What shapes a nanobody's fit to a Mesorhizobium DUF2147 protein

The starting design is a nanobody modelled with all its CDR loops against the strands and a neighbouring loop of a DUF2147 domain-containing protein from Mesorhizobium. Every structure and outcome here is a model's prediction, untested by experiment.

Target: MAACIFALPAKADPTHWIGDTVALRIMERGIICSAGPISLSLDGDALKAKLTASGIELSGALKSNETLEMNGRKGARIYNFTGKREKDLLRGSWIDAGSGCGGTWRAKPDDQATKAN

Starting nanobody: QVQLQESGGGLVQAGGSLRLSCAASGRTDDIDVTAWFRQTPGKEREFVAAISFDSKITLYADSVKGRLTISRGNAKNTVSLQMNVLKPDDTAVYYCAAFAVIDGKRYDYWGQGTQVTVSS

Predicted structure:
């Protein structure tokens, strides 16, 4: 029934993004805040991300006004990521309420993920 | 390339106030964090305060909490450090710094510094 398929709206494939986090260093008690690469997928308005070095996973959403929020927990780490999409850039700030660390992040489309099918 | 220029340093009596400014020029859109550091002769450079590019995250050294405030200035690409209730121990050269991480690489930019002297 190939002719009947055109009635359903096509769902866009997830897009994949790769980037970095930046930590504002906290000098109190010698705490050194972790930072490193981040990967994300955007499937419709659903966001999923992974802090690649630690394996910590985040989930959230991209809103219609192009703002976003993601959250994730692992042990004592309690992450909140916020930001915006502007064309081919995701960028914003993050906080880890568990450690008191925070900083910024950015990501761009990951061309290698699109080749992987 | 980013250039940073500090201003607002000078001599002030203990208990007084100063406002430092850091103006950024060049490829400023890539800056993730702008920060203030200070240094006294014979000591290592000390972190003072930092602000994220979107102003949502600020961080202060414990020695300055409640007395110093980092904010974005009214002028484009300007970050300010409001310094209140100044103490002789705050005497130092204050440096503006900017940091970016792009494709896993860190870029650091520094100003030339501005002297703050707090007399008793």
């Amino acid at each position: 029934m190939a002719a009947c398929i055109f009635a359903l709206p096509a769902k866009a494939d997830p897009t994949h993004w790769i980037g970095d986090t930046v930590a504002l260093r906290i000098m109190e008690r010698g705490i050194i805040c972790s930072a490193g690469p981040i990967s994300l997928s955007l499937d419709g308005d659903a966001l999923k991300a992974k802090l690649t070095a630690s394996g910590i996973e985040l989930s959230g959403a991209l809103k219609s006004n192009e703002t976003l929020e993601m959250n994730g927990r692992k042990g004592a780490r309690i992450y909140n990521f916020t930001g915006k999409r502007e064309k081919d850039l995701l960028r914003g700030s993050w906080i880890d309420a568990g450690s008191g660390c925070g900083g910024t992040w950015r990501a761009k489309p990951d061309d290698q993920a699109t080749k992987a099918n | 390339q980013v250039q940073l220029q500090e201003s607002g340093g000078g001599l002030v009596q203990a208990g007084g106030s100063l406002r430092l400014s850091c103006a950024a020029s060049g490829r400023t859109d890539d800056i993730d964090v702008t920060a203030w550091f200070r240094q006294t002769p014979g000591k290592e450079r000390e972190f003072v305060a930092a602000i994220s590019f979107d102003s949502k995250i600020t961080l202060y050294a414990d020695s300055v909490k409640g007395r110093l405030t980092i904010s974005r200035g009214n002028a484009k690409n300007t970050v300010s450090l409001q310094m209140n209730v100044l103490k002789p121990d705050d005497t130092a050269v204050y440096y503006c710094a900017a940091f970016a991480v792009i494709d896993g690489k860190r870029y650091d930019y520094w100003g030339q510094g501005t002297q703050v002297t707090v007399s008793s």

Numbering runs sequentially along each chain, without an antibody scheme. In CDR1, D30 and D32 form salt bridges with target R106, and D32 also pairs with target R91. In CDR2, F53 lies against target R91, G92 and T104, while I57 and L59 cover target L24. In CDR3, V101 rests on target D20 and V22, and D103 pairs with target K108. This design is the current lead until a mutant outranks it.

1. What happens with S52T and K56G in CDR2? The mutant ranks far lower. S52 only grazed target S93 and T104, and K56 target T82 and S93, yet the model now finds no reliable placement. Such light contacts explain little, though threonine's extra bulk or glycine's flexibility could unsettle the loop.

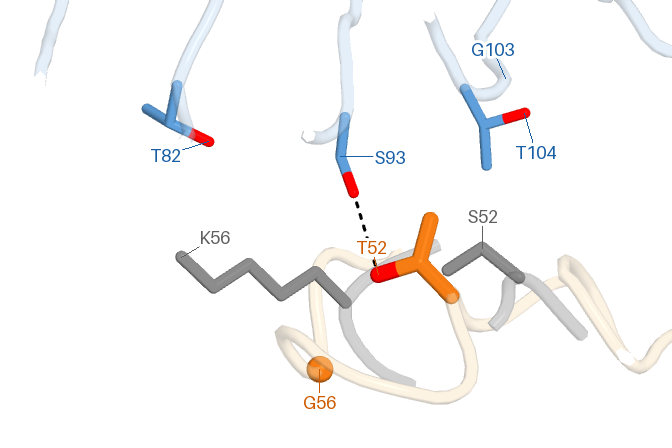
S52T and K56G near target T82, S93 and T104, with old side chains gray, new ones orange and target residues blue. Only one of the repeated predictions is pictured each time, with dashes for its possible hydrogen bonds; the text counts only contacts that most of the models share.

2. What about S52G in CDR2 with I102L in CDR3? This mutant is predicted to bind more tightly, and both mutations carry forward in the current lead. The two positions still touch the target only lightly. Elsewhere, F47 gains contact with target R25 and I57 with target G103, although D30's salt bridge, D103's backbone hydrogen bond and L59's contact with target I26 disappear. Glycine may let CDR2 settle better, but neither mutation can be credited alone.

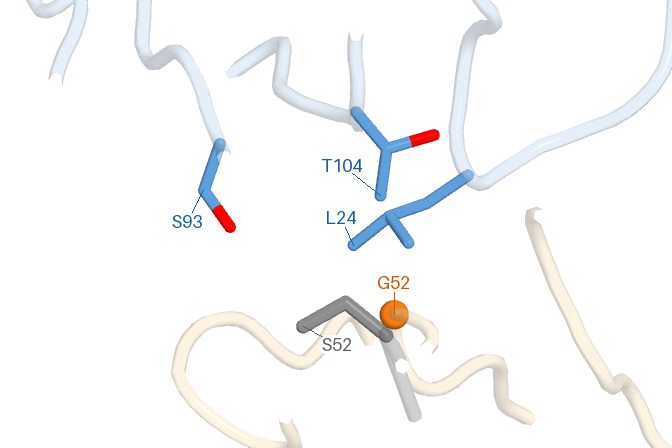
S52G beside target L24, S93 and T104.

3. How do I57P and L59F fare in CDR2? Predicted binding is much weaker. P57 keeps target L24 and G103 but loses G102, while F59 meets target L24 and R25 as leucine did. Proline restricts the backbone and phenylalanine needs more room, so either might spoil the fit.

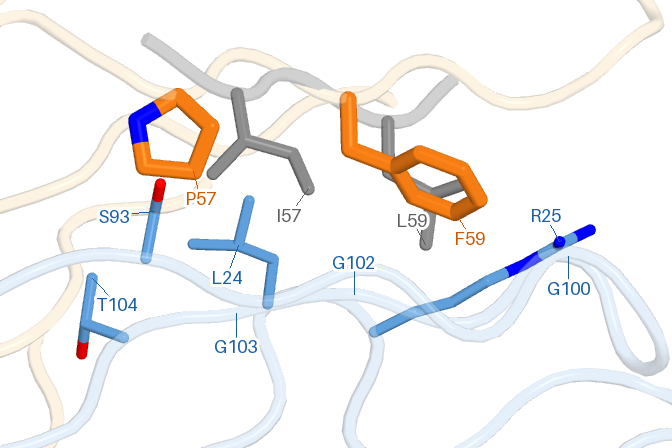
I57P and L59F with target L24, R25, G102 and G103.

4. Suppose CDR1 takes D30F and V33T? The pair is predicted to diminish binding sharply. F30 retains the backbone hydrogen bond to target R106, and T33 stays on target L24 but leaves V22. D32, F47 and A50 lose packing too. A polar hydroxyl at 33 may suit this greasy patch poorly.

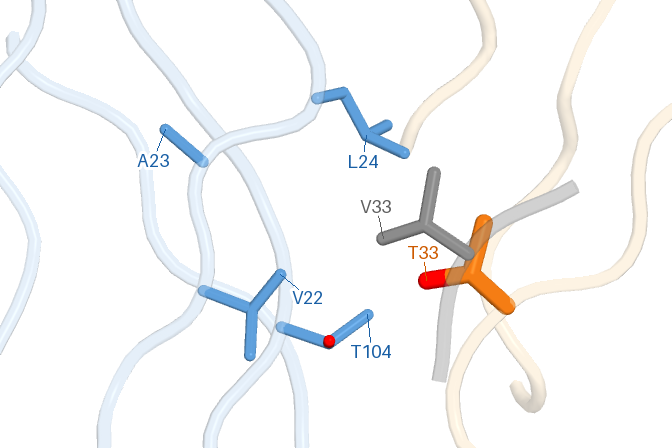
V33T beside target V22 and L24.

5. What do V101F and G104R do in CDR3? They rank far below the current lead. F101 keeps target V22 but leaves D20, and R104 replaces glycine's backbone hydrogen bond to target D20 with a salt bridge. The nanobody shifts, losing D103's link to target K108 and packing by D32 and F47. The new charge pair seems not to repay that disruption.

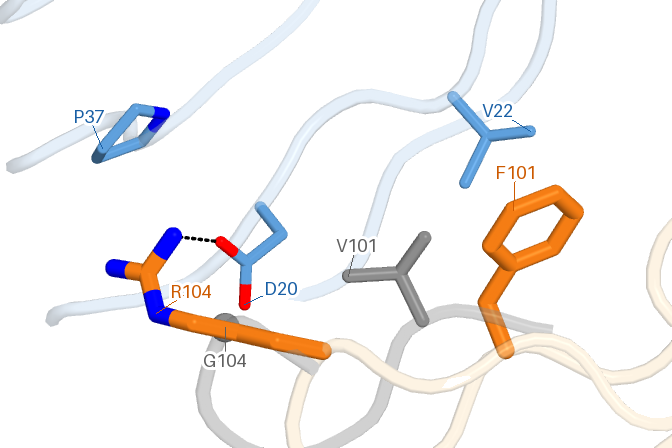
V101F and G104R near target D20, V22 and P37.

6. And D32N in CDR1 with L59I in CDR2? The mutant is predicted to bind far more weakly, with no dependable pose. D32 had touched target V22 and paired with target R91 and R106, while L59 lay on target L24 and R25. Asparagine has aspartate's size without its charge, a plausible cause, though isoleucine's different branching may contribute.

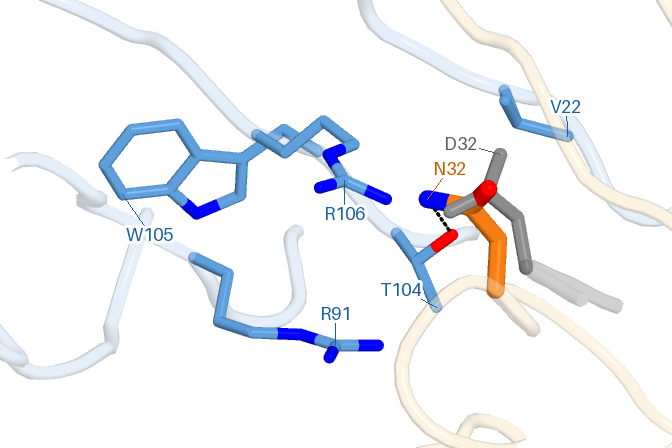
D32N with target V22, R91 and R106.

7. Where do L102V and G104R leave CDR3? The ranking falls steeply. V102 brushes target D20 and R106 as leucine did, and R104 keeps the backbone hydrogen bond to target D20 while reaching target P37. D30 regains its salt bridge, and I57 loses target G103. These contacts do not explain so large a drop.

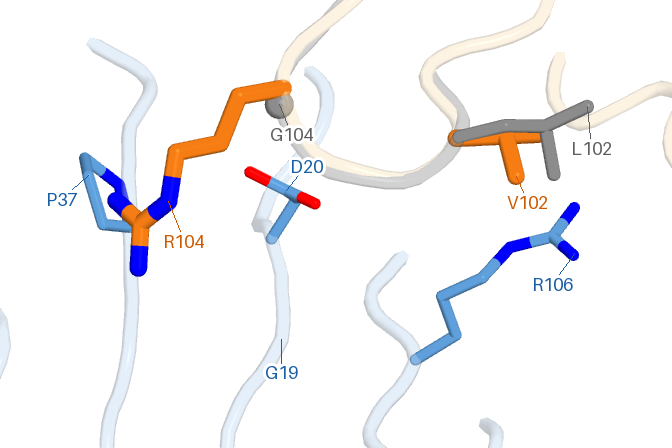
G104R and L102V near target D20, P37 and R106.

8. What follows from D32Y in CDR1 and D54A in CDR2? Predicted binding drops greatly, and the pose becomes uncertain. Tyrosine cannot reproduce D32's salt bridges to the target arginines, and alanine's side chain cannot supply D54's hydrogen bond to target S93. Either loss could matter.

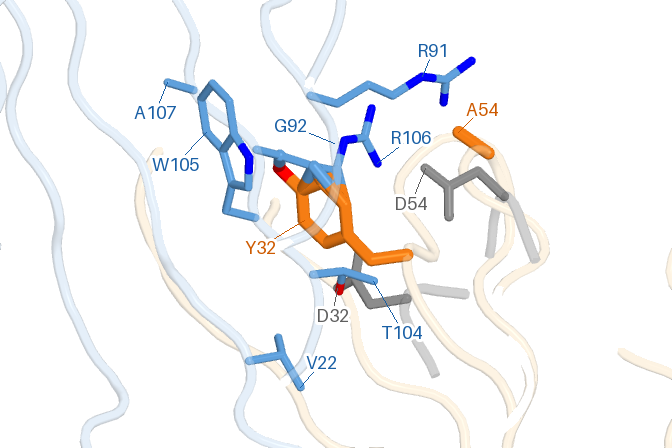
D32Y and D54A near target V22, R91 and R106.

9. How about I57L in CDR2 and L102F in CDR3? This mutant ranks much lower. L57 keeps target G103 but trades L24 and G102 for S93, and F102 loses leucine's light hold on the target. The nanobody moves, making new contacts but pulling D32 off target V22, F53 off target T104 and L59 off target R25. Shape appears to matter even among hydrophobic residues.

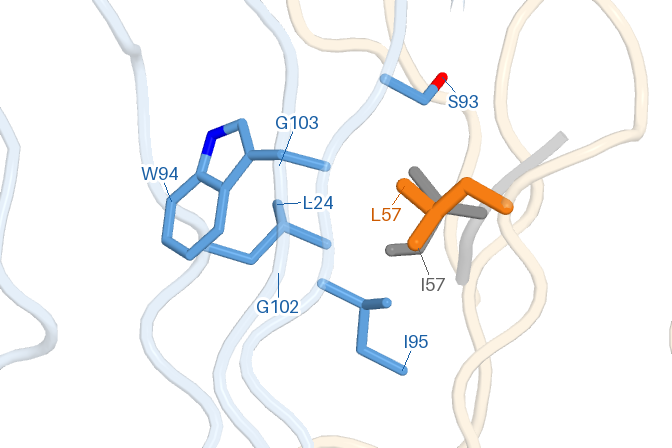
I57L with target L24, S93, G102 and G103.

10. What comes of F53Y in CDR2 with R106W in the nanobody's CDR3? They are predicted to diminish binding greatly. Y53 preserves phenylalanine's packing and adds hydrogen bonds to the backbone of target R91 and G92, while W106 rests on target V22, which arginine only skimmed. However, A50 leaves target L24, and framework D62 sits near the like-charged target E28. Those costs may outweigh the added bonds.

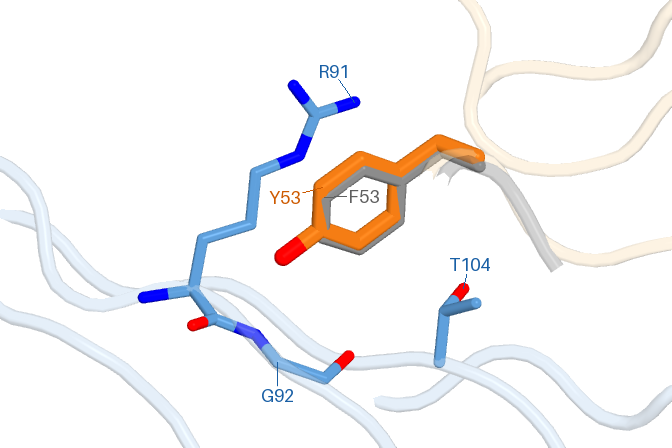
F53Y against target R91, G92 and T104.

11. Now consider F99V and V101F in CDR3: what changes? Binding is predicted to be much weaker. V99 reaches target V22, where F99 had no lasting contact, and F101 adds target R106 to valine's partners. But D32 leaves target V22, D103 loses target K108, and G104 loses its hydrogen bond to target D20. The ring at 101 may displace its neighbours.

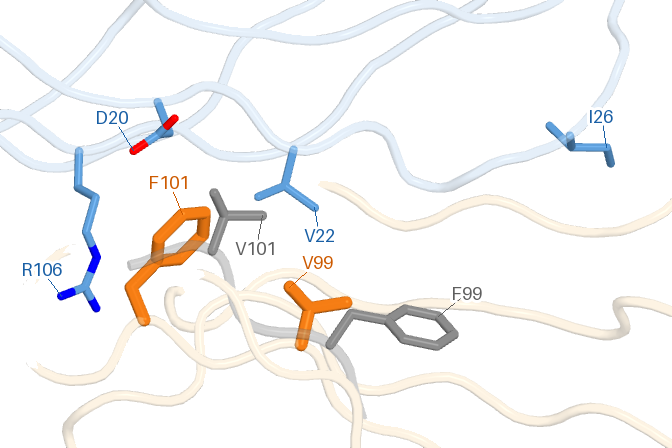
V101F and F99V near target D20, V22 and R106.

12. What is the effect of T58E in CDR2 and F99W in CDR3? The pair is predicted to boost binding, and both join the current lead. E58 grazes target L24 as threonine did, while W99 makes light new contact with target V22 and A23. D30 recovers its salt bridge to target R106, and L102 now packs against that arginine. The benefit may be indirect, and either mutation could be responsible.

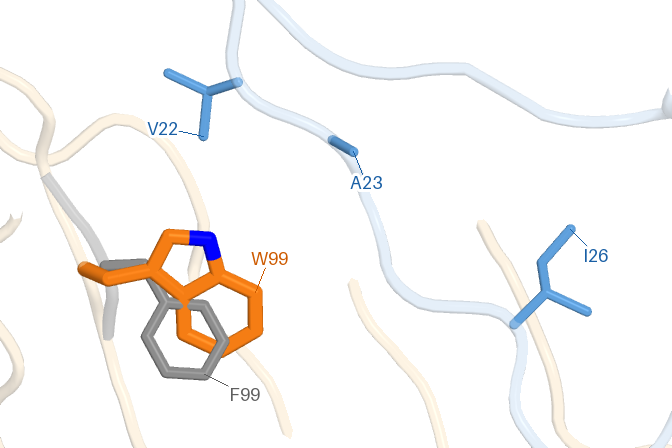
F99W near target V22, A23 and I26.

13. How do L59V in CDR2 and V101L in CDR3 compare? They rank far lower. V59 still meets target L24 and R25, and L101 still meets target D20 and V22. Yet D30 loses its salt bridge and I57 loses target G103, suggesting that small size changes can disturb contacts elsewhere.

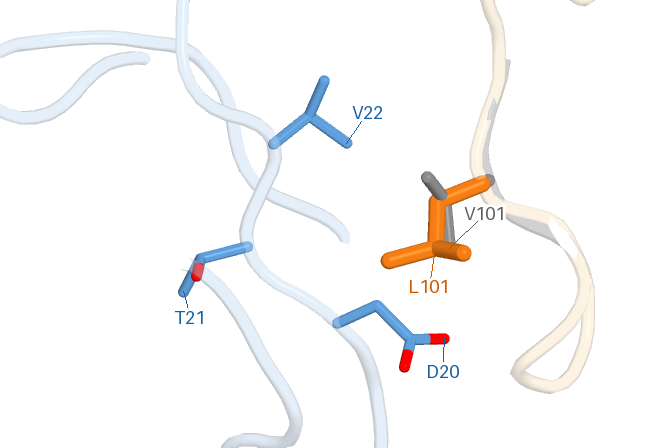
V101L beside target D20 and V22.

14. What if CDR2 takes F53L and CDR3 takes L102V? The mutant is predicted to bind much more weakly and has no trustworthy placement. F53's flat ring had covered target R91, G92 and T104, and L102 had leaned on target R106. Smaller side chains may leave these surfaces poorly covered.

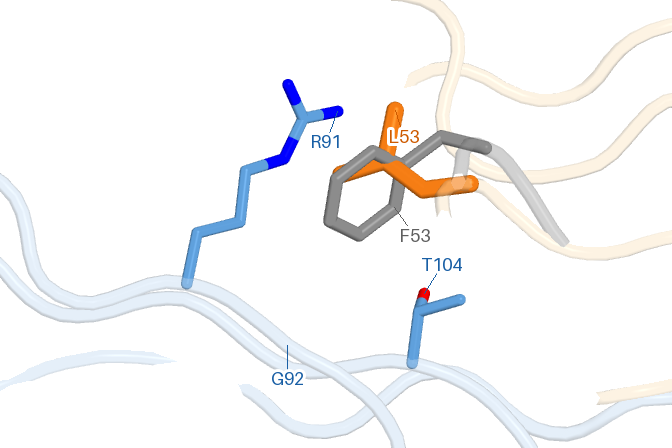
F53L, overlaid on the earlier design's pose, with target R91, G92 and T104.

15. What happens when V101F accompanies L102V in CDR3? Predicted binding falls sharply. F101 exchanges target D20 for packing and a backbone hydrogen bond with target R106, while V102 slips off that arginine. D30's salt bridge, D32's contact with target V22 and G104's hydrogen bond also go. Again, the ring seems to gain contacts at its neighbours' expense.

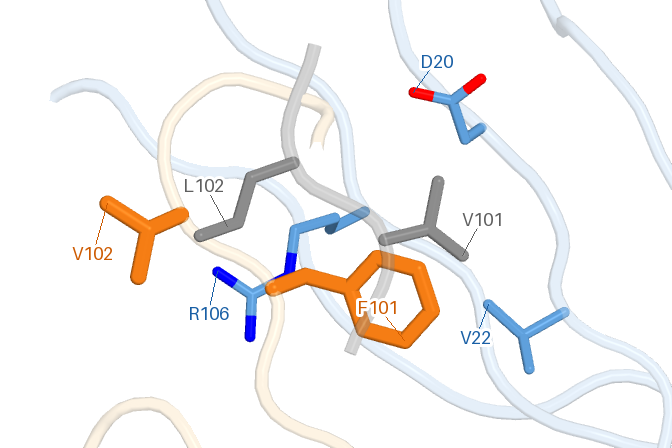
V101F and L102V with target D20, V22 and R106.

16. And D29G with D32N, both in CDR1? This mutant ranks far lower, and its position is uncertain. D29 had made a backbone hydrogen bond to target R91, and D32 had paired with target R91 and R106. Both mutations remove negative charge near these arginines, and glycine may also loosen the loop.

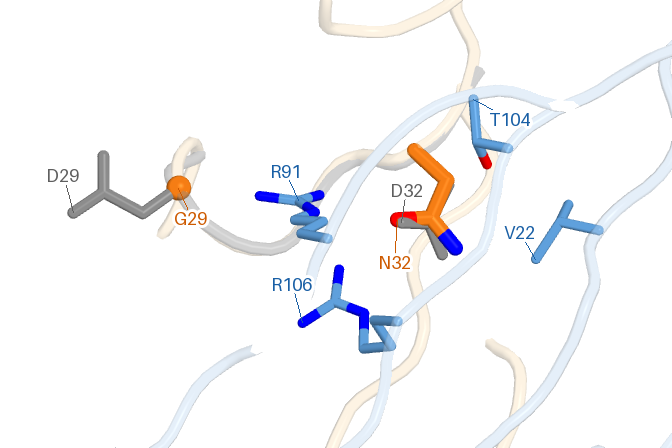
D32N and D29G, overlaid on the earlier design's pose, near target R91 and R106.

17. How do D30Y in CDR1 and F53E in CDR2 fare? Much weaker binding is predicted, with no clear pose. Tyrosine cannot keep D30's salt bridge to target R106, and glutamate lacks the ring that lay across target R91, G92 and T104. Moving the acid evidently does not compensate, even with an arginine nearby.

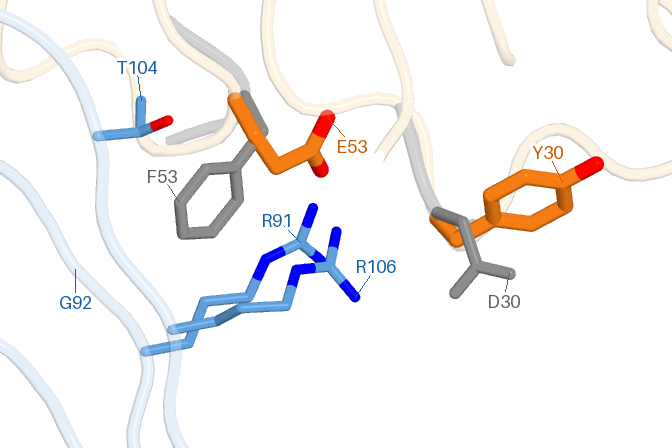
F53E and D30Y, overlaid on the earlier design's pose, near target R91, T104 and R106.

18. What about I31Q in CDR1 and D54E in CDR2? The mutant ranks far lower and cannot be placed reliably. I31 had made a backbone hydrogen bond to target R91, and D54 a hydrogen bond to target S93. Glutamine might unsettle CDR1, or glutamate might be too long for that serine.

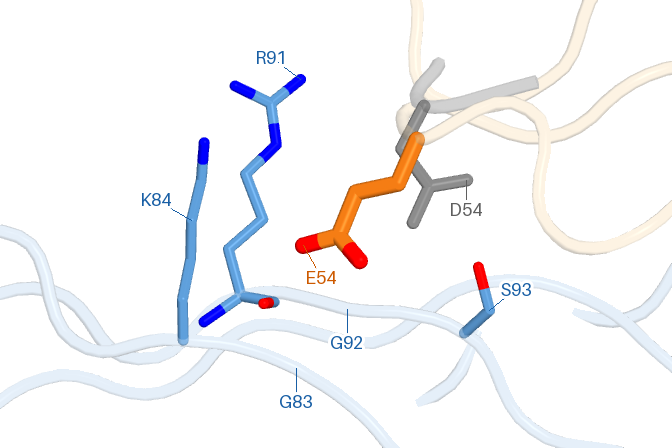
D54E near target R91, G92 and S93.

The best design is mutant 12, carrying S52G, T58E, F99W and I102L. It ranks far higher than the start, and its modelled interface is confident.

Final nanobody: QVQLQESGGGLVQAGGSLRLSCAASGRTDDIDVTAWFRQTPGKEREFVAAIGFDSKIELYADSVKGRLTISRGNAKNTVSLQMNVLKPDDTAVYYCAAWAVLDGKRYDYWGQGTQVTVSS

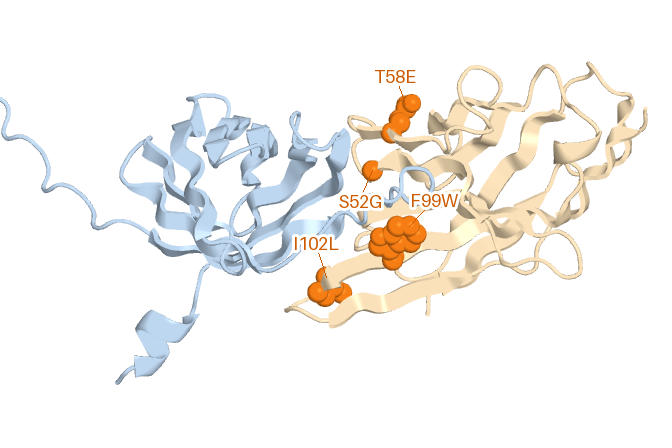
The final complex, with the target pale blue, the nanobody pale orange and side chains that differ from the start as orange spheres.

What does this target want? Since mutations came in pairs, each preference is an inference. The predictions favor aspartates at 30 and especially 32 facing the target's arginines, a phenylalanine at 53 across target R91, G92 and T104, and a short acid at 54 for target S93. They favor aliphatic V33, I57 and L59 around target L24. In CDR3, they favor compact V101 on target D20 and V22, L102 on target R106, D103 opposite target K108, and glycine at 104.

The gains came from residues with little direct contact, giving G52 with L102 and E58 with W99. The predictions argue against neutralizing D32, replacing F53, enlarging 101 or 104, and accepting a new contact that costs established ones.